Researcher: The target is NAD-reducing hydrogenase subunit HoxE: MCNSLKPQQQEFIANLCANFRNDSGELINILHKAQEHFGYLPQQVQEAIAHCLQIPVSKVYGVVTFYSLFTMTPKGKNPISICTGTACYVRGAEAIVTEFERRLGIKVGGTTSDGLFSLGCLRCVGACGLAPVVMVGEKIYPRVTAGEVEQIIAEYNG

The starting minibinder is: GGPPPPNMTAEEMLNHHIKRARYLIKNYKSDAELYKFAADAQRGVDILNKKERKALEKFIKGLLKIIKKGIKDKEEVKREVRKELDKLIKRLQ

Predicted structure:
């Protein structure tokens, strides 16, 4: 309740949902547009969408947490996602996570104090030939080694 | 462990995947989006029957092949993803 949406934000969400005829079957598309507008999907945005679509907020939350492109927290300028699933773990993803944490001074889930980076996990696809995978923004880095971490950070004004 | 699975049926999940794929094709920006979608789609395969699981797994493999090709032309990527989506829809019917 402390972070209630402002009237303009509520109107944006109502108009967005109405553009999809308040059809709960369009939930993913509505969430995409909401995230484009707000940058992230905090609880109060999810609640407003759920109200417009006449579905429980738990259904909205389930979709938001299922698809990794959605986020409930603001991201850094260059969000870093590291695959930590079994295939990537076998190929050294733990060392990659540790090196990112060490060099950035944050833990997974954190954002650097200058707002330049955030660090998160990405679920592994399994038997992909790209493991271990690191993503920064829209760029994918396949078969990353711990030795490459410094170079990757340096590409973004590190 | 990650968060609990959403309260979805297999049918709902597959419909969400198809709509997500259509959005991705229309608004395609990068191979990172393909990878994230492939990873998300793999997450839910255990609630599917054998036919559905096989179809979705083939779709996921198709997306990974597109990523591995390193196609620079975004319109070519969109066409390749659309071909994989059409195959998925056909296999589900």
């Amino acid at each position: 309740m402390c972070n209630s949406l402002k009237p303009q934000q509520q109107e944006f969400i109502a108009n967005l949902c109405a553009n999809f005829r308040n059809d709960s079957g369009e939930l993913i598309n509505i969430l995409h547009k909401a995230q484009e507008h707000f940058g992230y999907l905090p609880q109060q945005v999810q609640e407003a969408i759920a109200h417009c679509l006449q579905i429980p907020v738990s259904k909205v939350y389930g979709v938001v947490t299922f698809y990794s492109l959605f986020t409930m927290t603001p991201k850094g300028k260059n969000p870093i996602s590291i695959c930590t699933g079994t295939a990537c773990y076998v190929r050294g993803a733990e060392a990659i996570v540790t090196e990112f944490e060490r060099r950035l001074g944050i833990k997974v889930g954190g954002t650097t104090s200058d707002g330049l980076f955030s660090l998160g996990c990405l679920r592994c696809v399994g038997a992909c030939g790209l493991a271990p995978v690191v993503m920064v923004g829209e760029k994918i880095y396949p078969r990353v080694t711990a030795g490459e971490v410094e170079q990757i950070i340096a590409e973004y004004n590190g | 462990g990650g968060p609990p699975p959403p309260n979805m049926t297999a049918e709902e999940m597959l419909n969400h995947h198809i709509k997500r794929a259509r959005y991705l094709i229309k608004n395609y920006k990068s191979d990172a989006e393909l990878y994230k979608f492939a990873a998300d789609a793999q997450r839910g395969v255990d609630i599917l029957n054998k036919k559905e699981r096989k179809a979705l797994e083939k779709f996921i493999k198709g997306l990974l092949k597109i990523i591995k090709k390193g196609i620079k032309d975004k319109e070519e990527v969109k066409r390749e993803v659309r071909k994989e989506l059409d195959k998925l829809i056909k296999r589900l019917q």

Modeller: Every structure here is a prediction, and every binding outcome is inferred from those structures rather than measured.

Researcher: The binder's Glu12, in helix 1, forms a salt bridge with target Lys59. What does Glu12Asn do?

Modeller: It is predicted to impair binding severely. Asn12 finds no stable partner, and nearby binder residues lose packing against target Phe66 and Tyr67. The charge pair probably anchors this end of the helix.

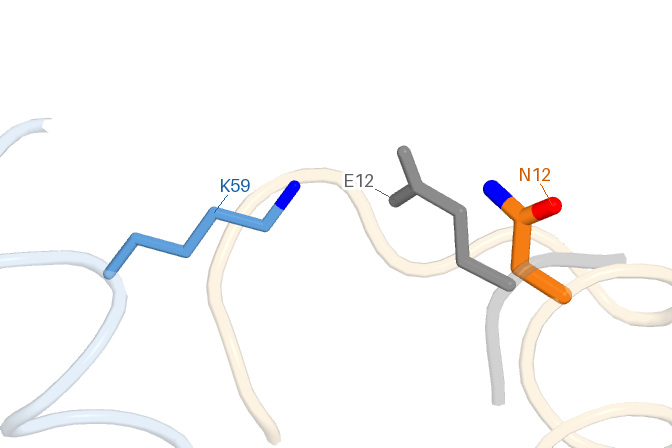
Glu12Asn beside target Lys59, with the old side chain gray, the new one orange and target residues blue. The close-ups each come from a single predicted structure, whose polar contacts are dashed; the text follows the consensus of the predictions, so the two can differ.

Researcher: What about Gly2Ser+Pro3Leu+Tyr23Ser? The two loop residues only graze the target, while Tyr23 in helix 1 lies against target His32 and hydrogen-bonds to Glu36.

Modeller: The modelled interface deteriorates sharply. The loop contacts stay marginal, Ser23 has no lasting contact, and the Glu12 salt bridge disappears. Losing the ring is a plausible cause, though this mutant doesn't isolate it.

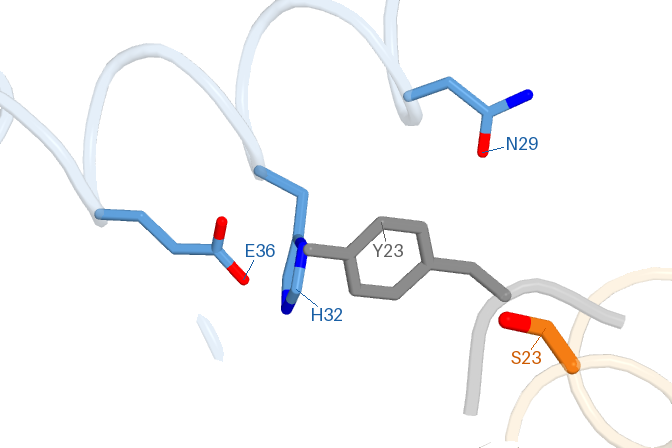
Tyr23Ser near target Asn29, His32 and Glu36.

Researcher: Pro6, in the same loop, rests on target Phe66. How does Pro6Gly fare?

Modeller: It is predicted to improve binding, and this mutant becomes the parent. Gly6 only brushes the target, but the binder's Pro5 now meets Phe66. Glycine's flexibility may let the loop settle differently.

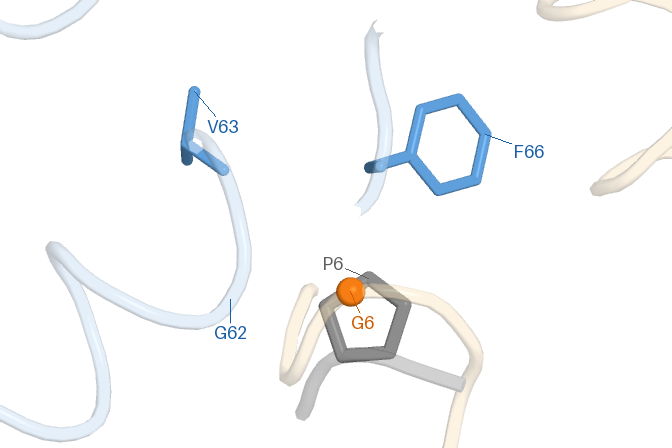
Pro6Gly near target Gly62, Val63 and Phe66.

Researcher: And Arg20Thr? That helix 1 arginine lies against target Ile28, Tyr67 and Leu69.

Modeller: The substitution is predicted to stabilize the complex and is kept. Thr20 hardly reaches those residues, but binder His16 gains target Val63, while binder Leu24 and Glu33 gain Leu69. Removing a long, charged side chain may let this hydrophobic patch fit more closely.

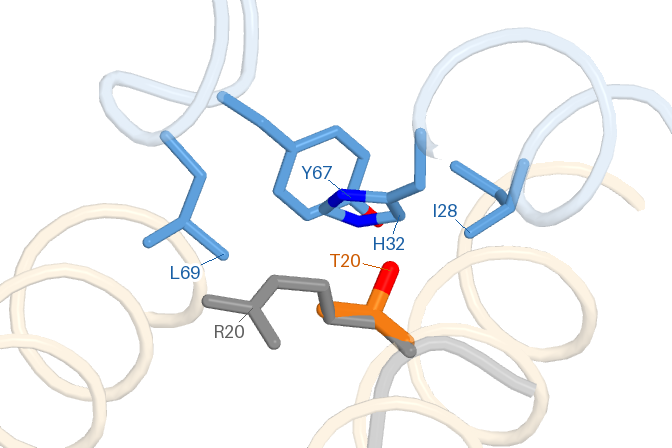
Arg20Thr with target Ile28, His32, Tyr67 and Leu69.

Researcher: Take Leu24Ser+Ala39Ile+Gln42Met. Leu24 touches target Leu69; in helix 2, Ala39 touches target Arg123 and Gln42 hydrogen-bonds to the backbone of target Val125.

Modeller: Together they are predicted to impair binding. Ser24 disengages, Ile39 meets target Leu122, and Met42 touches Val125 without the hydrogen bond. Binder Tyr35 loses Leu122 and Val125, perhaps through crowding, but no single substitution can be blamed.

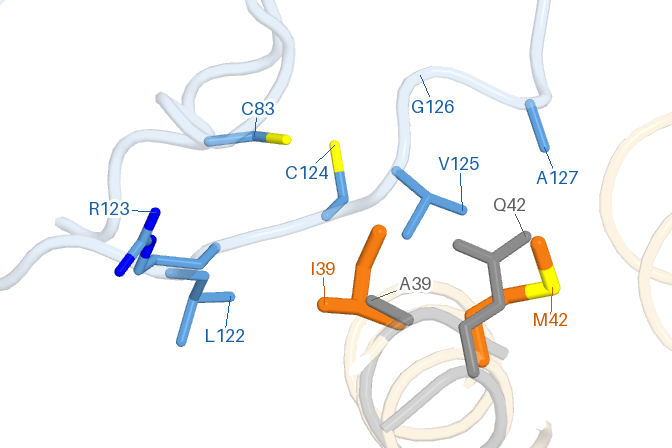
Ala39Ile+Gln42Met around target Leu122, Arg123 and Val125.

Researcher: What of Pro5Leu+Glu12Thr+Phe37Met? The original residues contact target Gly62, Lys59 and Tyr67, respectively.

Modeller: The modelled interface deteriorates. Leu5 reaches target Phe66, but neither Thr12 nor Met37 holds a contact. The lost salt bridge probably contributes, as with Glu12Asn.

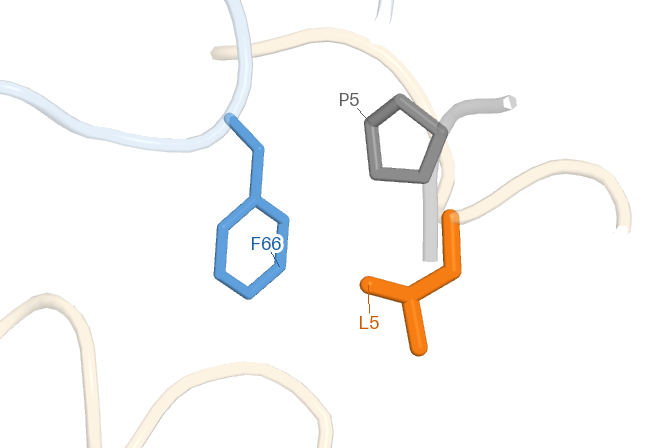
Pro5Leu by target Phe66, with the old binder overlaid on the new pose.

Researcher: Does Gln42Arg alone matter, given the glutamine's hydrogen bond to target Val125?

Modeller: Predicted binding is essentially unchanged, so the parent stays. Arginine keeps both the packing and the backbone bond, presumably because it can donate a hydrogen bond as glutamine does.

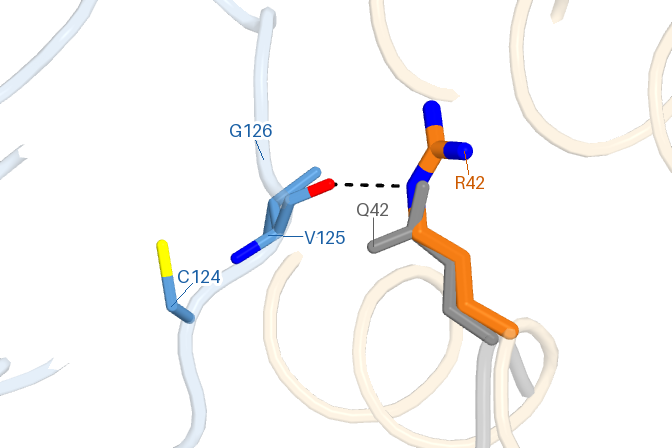
Gln42Arg beside target Cys124, Val125 and Gly126.

Researcher: Ile67, in helix 3, only skims target Leu130 and Ile140. What happens with Ile67Glu?

Modeller: It is predicted to destabilize the complex greatly. Glu67 grazes Ile140, while binder Ala32 loses target Met135 and binder Tyr35 loses Leu130. A charge is probably costly beside this hydrophobic surface, even where direct contact is light.

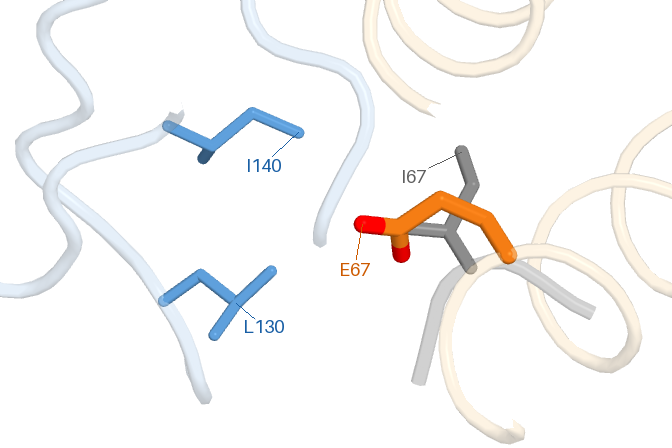
Ile67Glu near target Leu130 and Ile140.

Researcher: Consider Glu33Arg+Asp40Ser+Arg43Lys in helix 2. Glu33 sits near target Glu138, Asp40 bonds to target Ser68 and Arg123, and Arg43 bonds to target Thr65's backbone, close to Arg123.

Modeller: The modelled interface improves, and all three enter the parent. Arg33 forms a salt bridge with Glu138, Ser40 keeps the Ser68 hydrogen bonds, and both Ser40 and Lys43 bond to target Phe66's backbone. Relieving like-charge repulsion at positions 33 and 43 may explain the gain, although the contributions can't be separated.

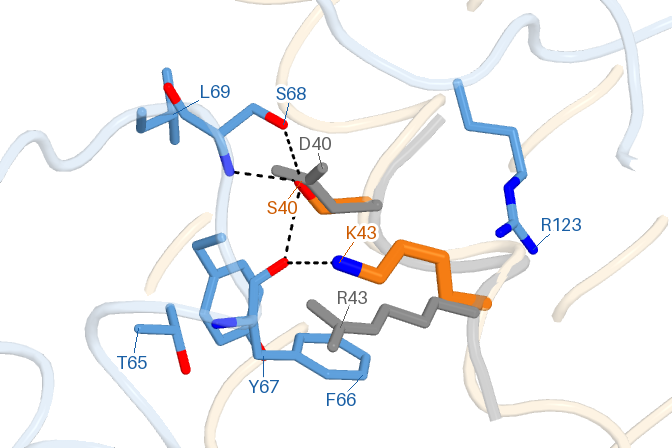
Asp40Ser+Arg43Lys with target Thr65, Phe66, Ser68 and Arg123.

Researcher: And Met13Phe+Ser40Asp+Leu88Phe? Met13 leans on target Phe66, Ser40 has those hydrogen bonds, and Leu88 in helix 4 has no regular target partner.

Modeller: This combination is predicted to impair binding. Phe13 still meets Phe66 and Phe88 stays unengaged. Asp40 keeps target Ser68 but lacks the Phe66 backbone bond, possibly part of the cost, since a carboxylate cannot donate as serine's hydroxyl does.

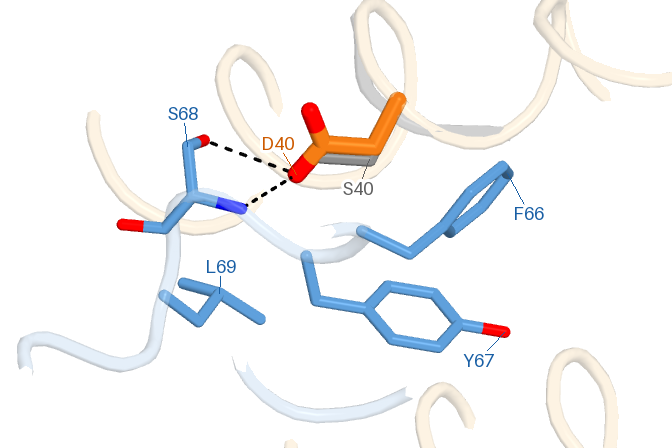
Ser40Asp beside target Phe66, Tyr67, Ser68 and Leu69.

Researcher: Ser30, in the loop before helix 2, hydrogen-bonds to target Glu138. What does Ser30Ala do?

Modeller: It is predicted to destabilize the complex. Alanine still touches Glu138 but loses the bond, and distant binder Asn7 releases target Lys59. The hydroxyl may help position the binder.

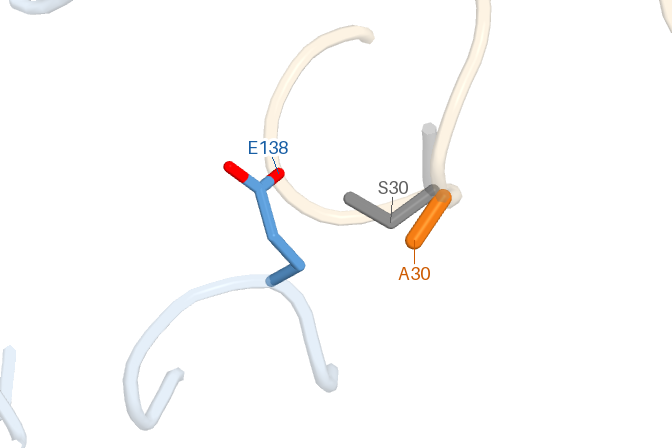
Ser30Ala beside target Glu138.

Researcher: How about Tyr23Phe? The tyrosine rests against target His32 and Glu36, hydrogen-bonding to the latter.

Modeller: The modelled interface holds about level, and the parent keeps tyrosine. Phenylalanine preserves the packing without the bond, suggesting that the ring matters more than the hydroxyl.

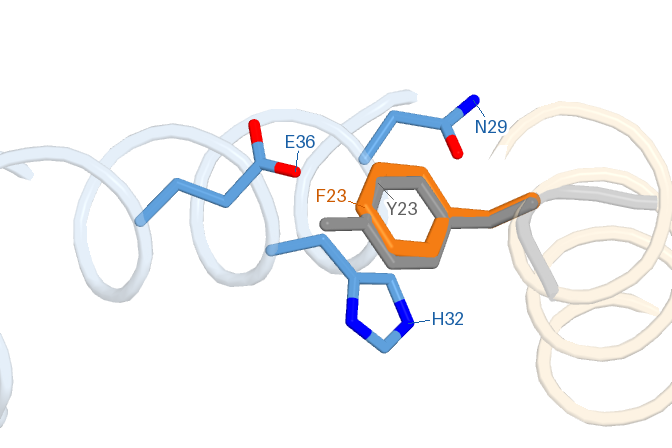
Tyr23Phe near target Asn29, His32 and Glu36.

Researcher: Ala32 in helix 2 sits against target Met135 and Glu138. What follows from Ala32Tyr?

Modeller: It is predicted to impair binding strongly. Tyr32 adds target Gly137 and Ile140 to its contacts, while binder Asn7 loses target Lys59. The bulky ring may shift the whole binder, so touching more residues need not mean fitting better.

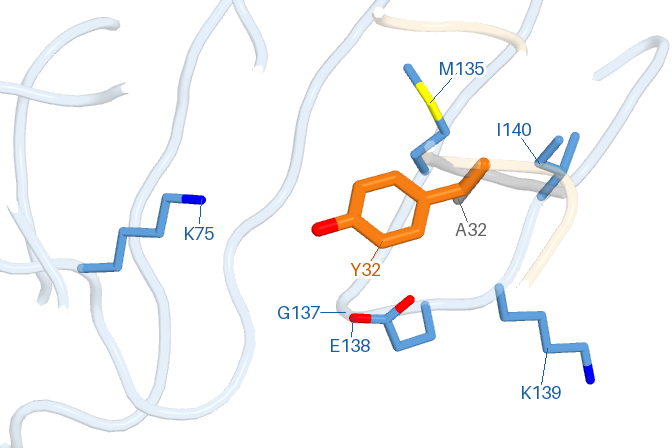
Ala32Tyr among target Met135, Gly137, Glu138 and Ile140.

Researcher: And Asp31Pro, where the aspartate just brushes target Ile140?

Modeller: Predicted binding stays much the same, and the substitution isn't kept. Pro31 settles against Ile140, while binder Asn7 and Tyr35 lose some packing. Proline is probably tolerated because this position begins helix 2.

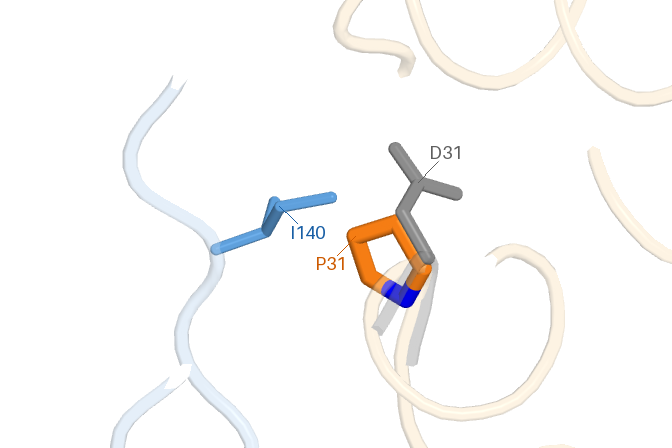
Asp31Pro beside target Ile140.

Researcher: What about Gly6Pro+His17Asn+Thr20Arg? Gly6 makes only glancing contacts, His17 lies against target Phe66 and hydrogen-bonds to Tyr67, and Thr20 now bonds to target His32.

Modeller: The modelled interface deteriorates greatly. Pro6 regains Phe66, Asn17 loses its hold, and Arg20 scarcely reaches target Leu69. Losing the histidine may hurt, but two favorable substitutions are also reversed, so its share is uncertain.

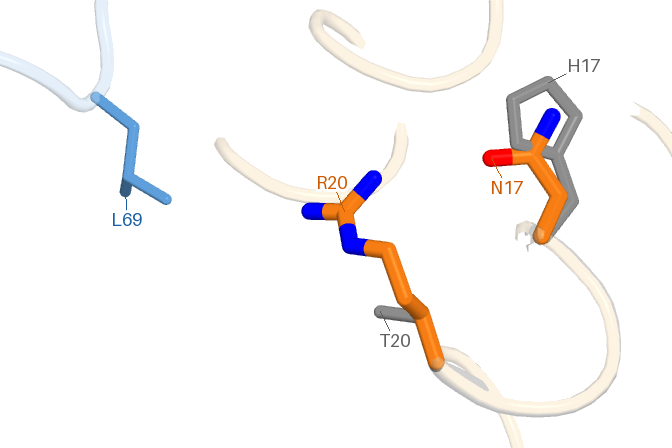
His17Asn+Thr20Arg near target Leu69, with the old binder overlaid on the new pose.

Researcher: Which design is best overall?

Modeller: The one carrying Pro6Gly+Arg20Thr+Glu33Arg+Asp40Ser+Arg43Lys, which together are predicted to improve binding greatly over the start, with a confidently modelled interface: GGPPPGNMTAEEMLNHHIKTARYLIKNYKSDARLYKFAASAQKGVDILNKKERKALEKFIKGLLKIIKKGIKDKEEVKREVRKELDKLIKRLQ

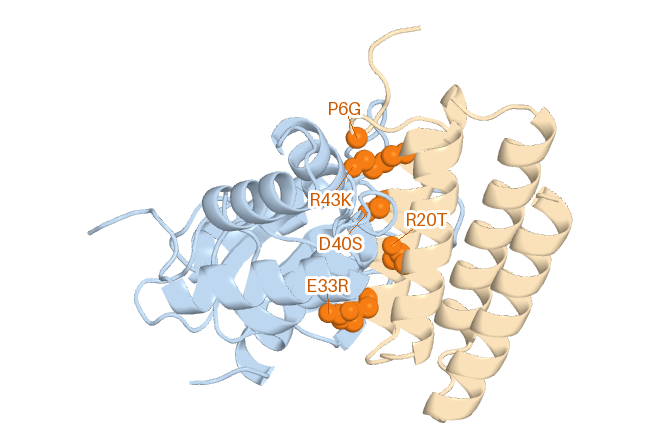
The final complex, with the target pale blue, the binder pale orange and substituted side chains as orange spheres.

Researcher: So what does this target want from a binder?

Modeller: Around helix 1, the predictions favor glutamate at 12 for target Lys59, glycine at 6, threonine over arginine at 20, and probably an aromatic ring at 23 against target His32. Binder His17 engages target Phe66 and Tyr67, though its value isn't isolated.

Further along, they favor serine at 30 for target Glu138 and, as a set, arginine at 33, serine at 40 and lysine at 43. Glutamine or arginine suits 42. Binder Tyr35 and Ile67 cover the hydrophobic surface around target Leu130.

They disfavor removing the charge at 12 or the hydroxyl at 30, putting a bulky ring at 32, and placing an acid at 67.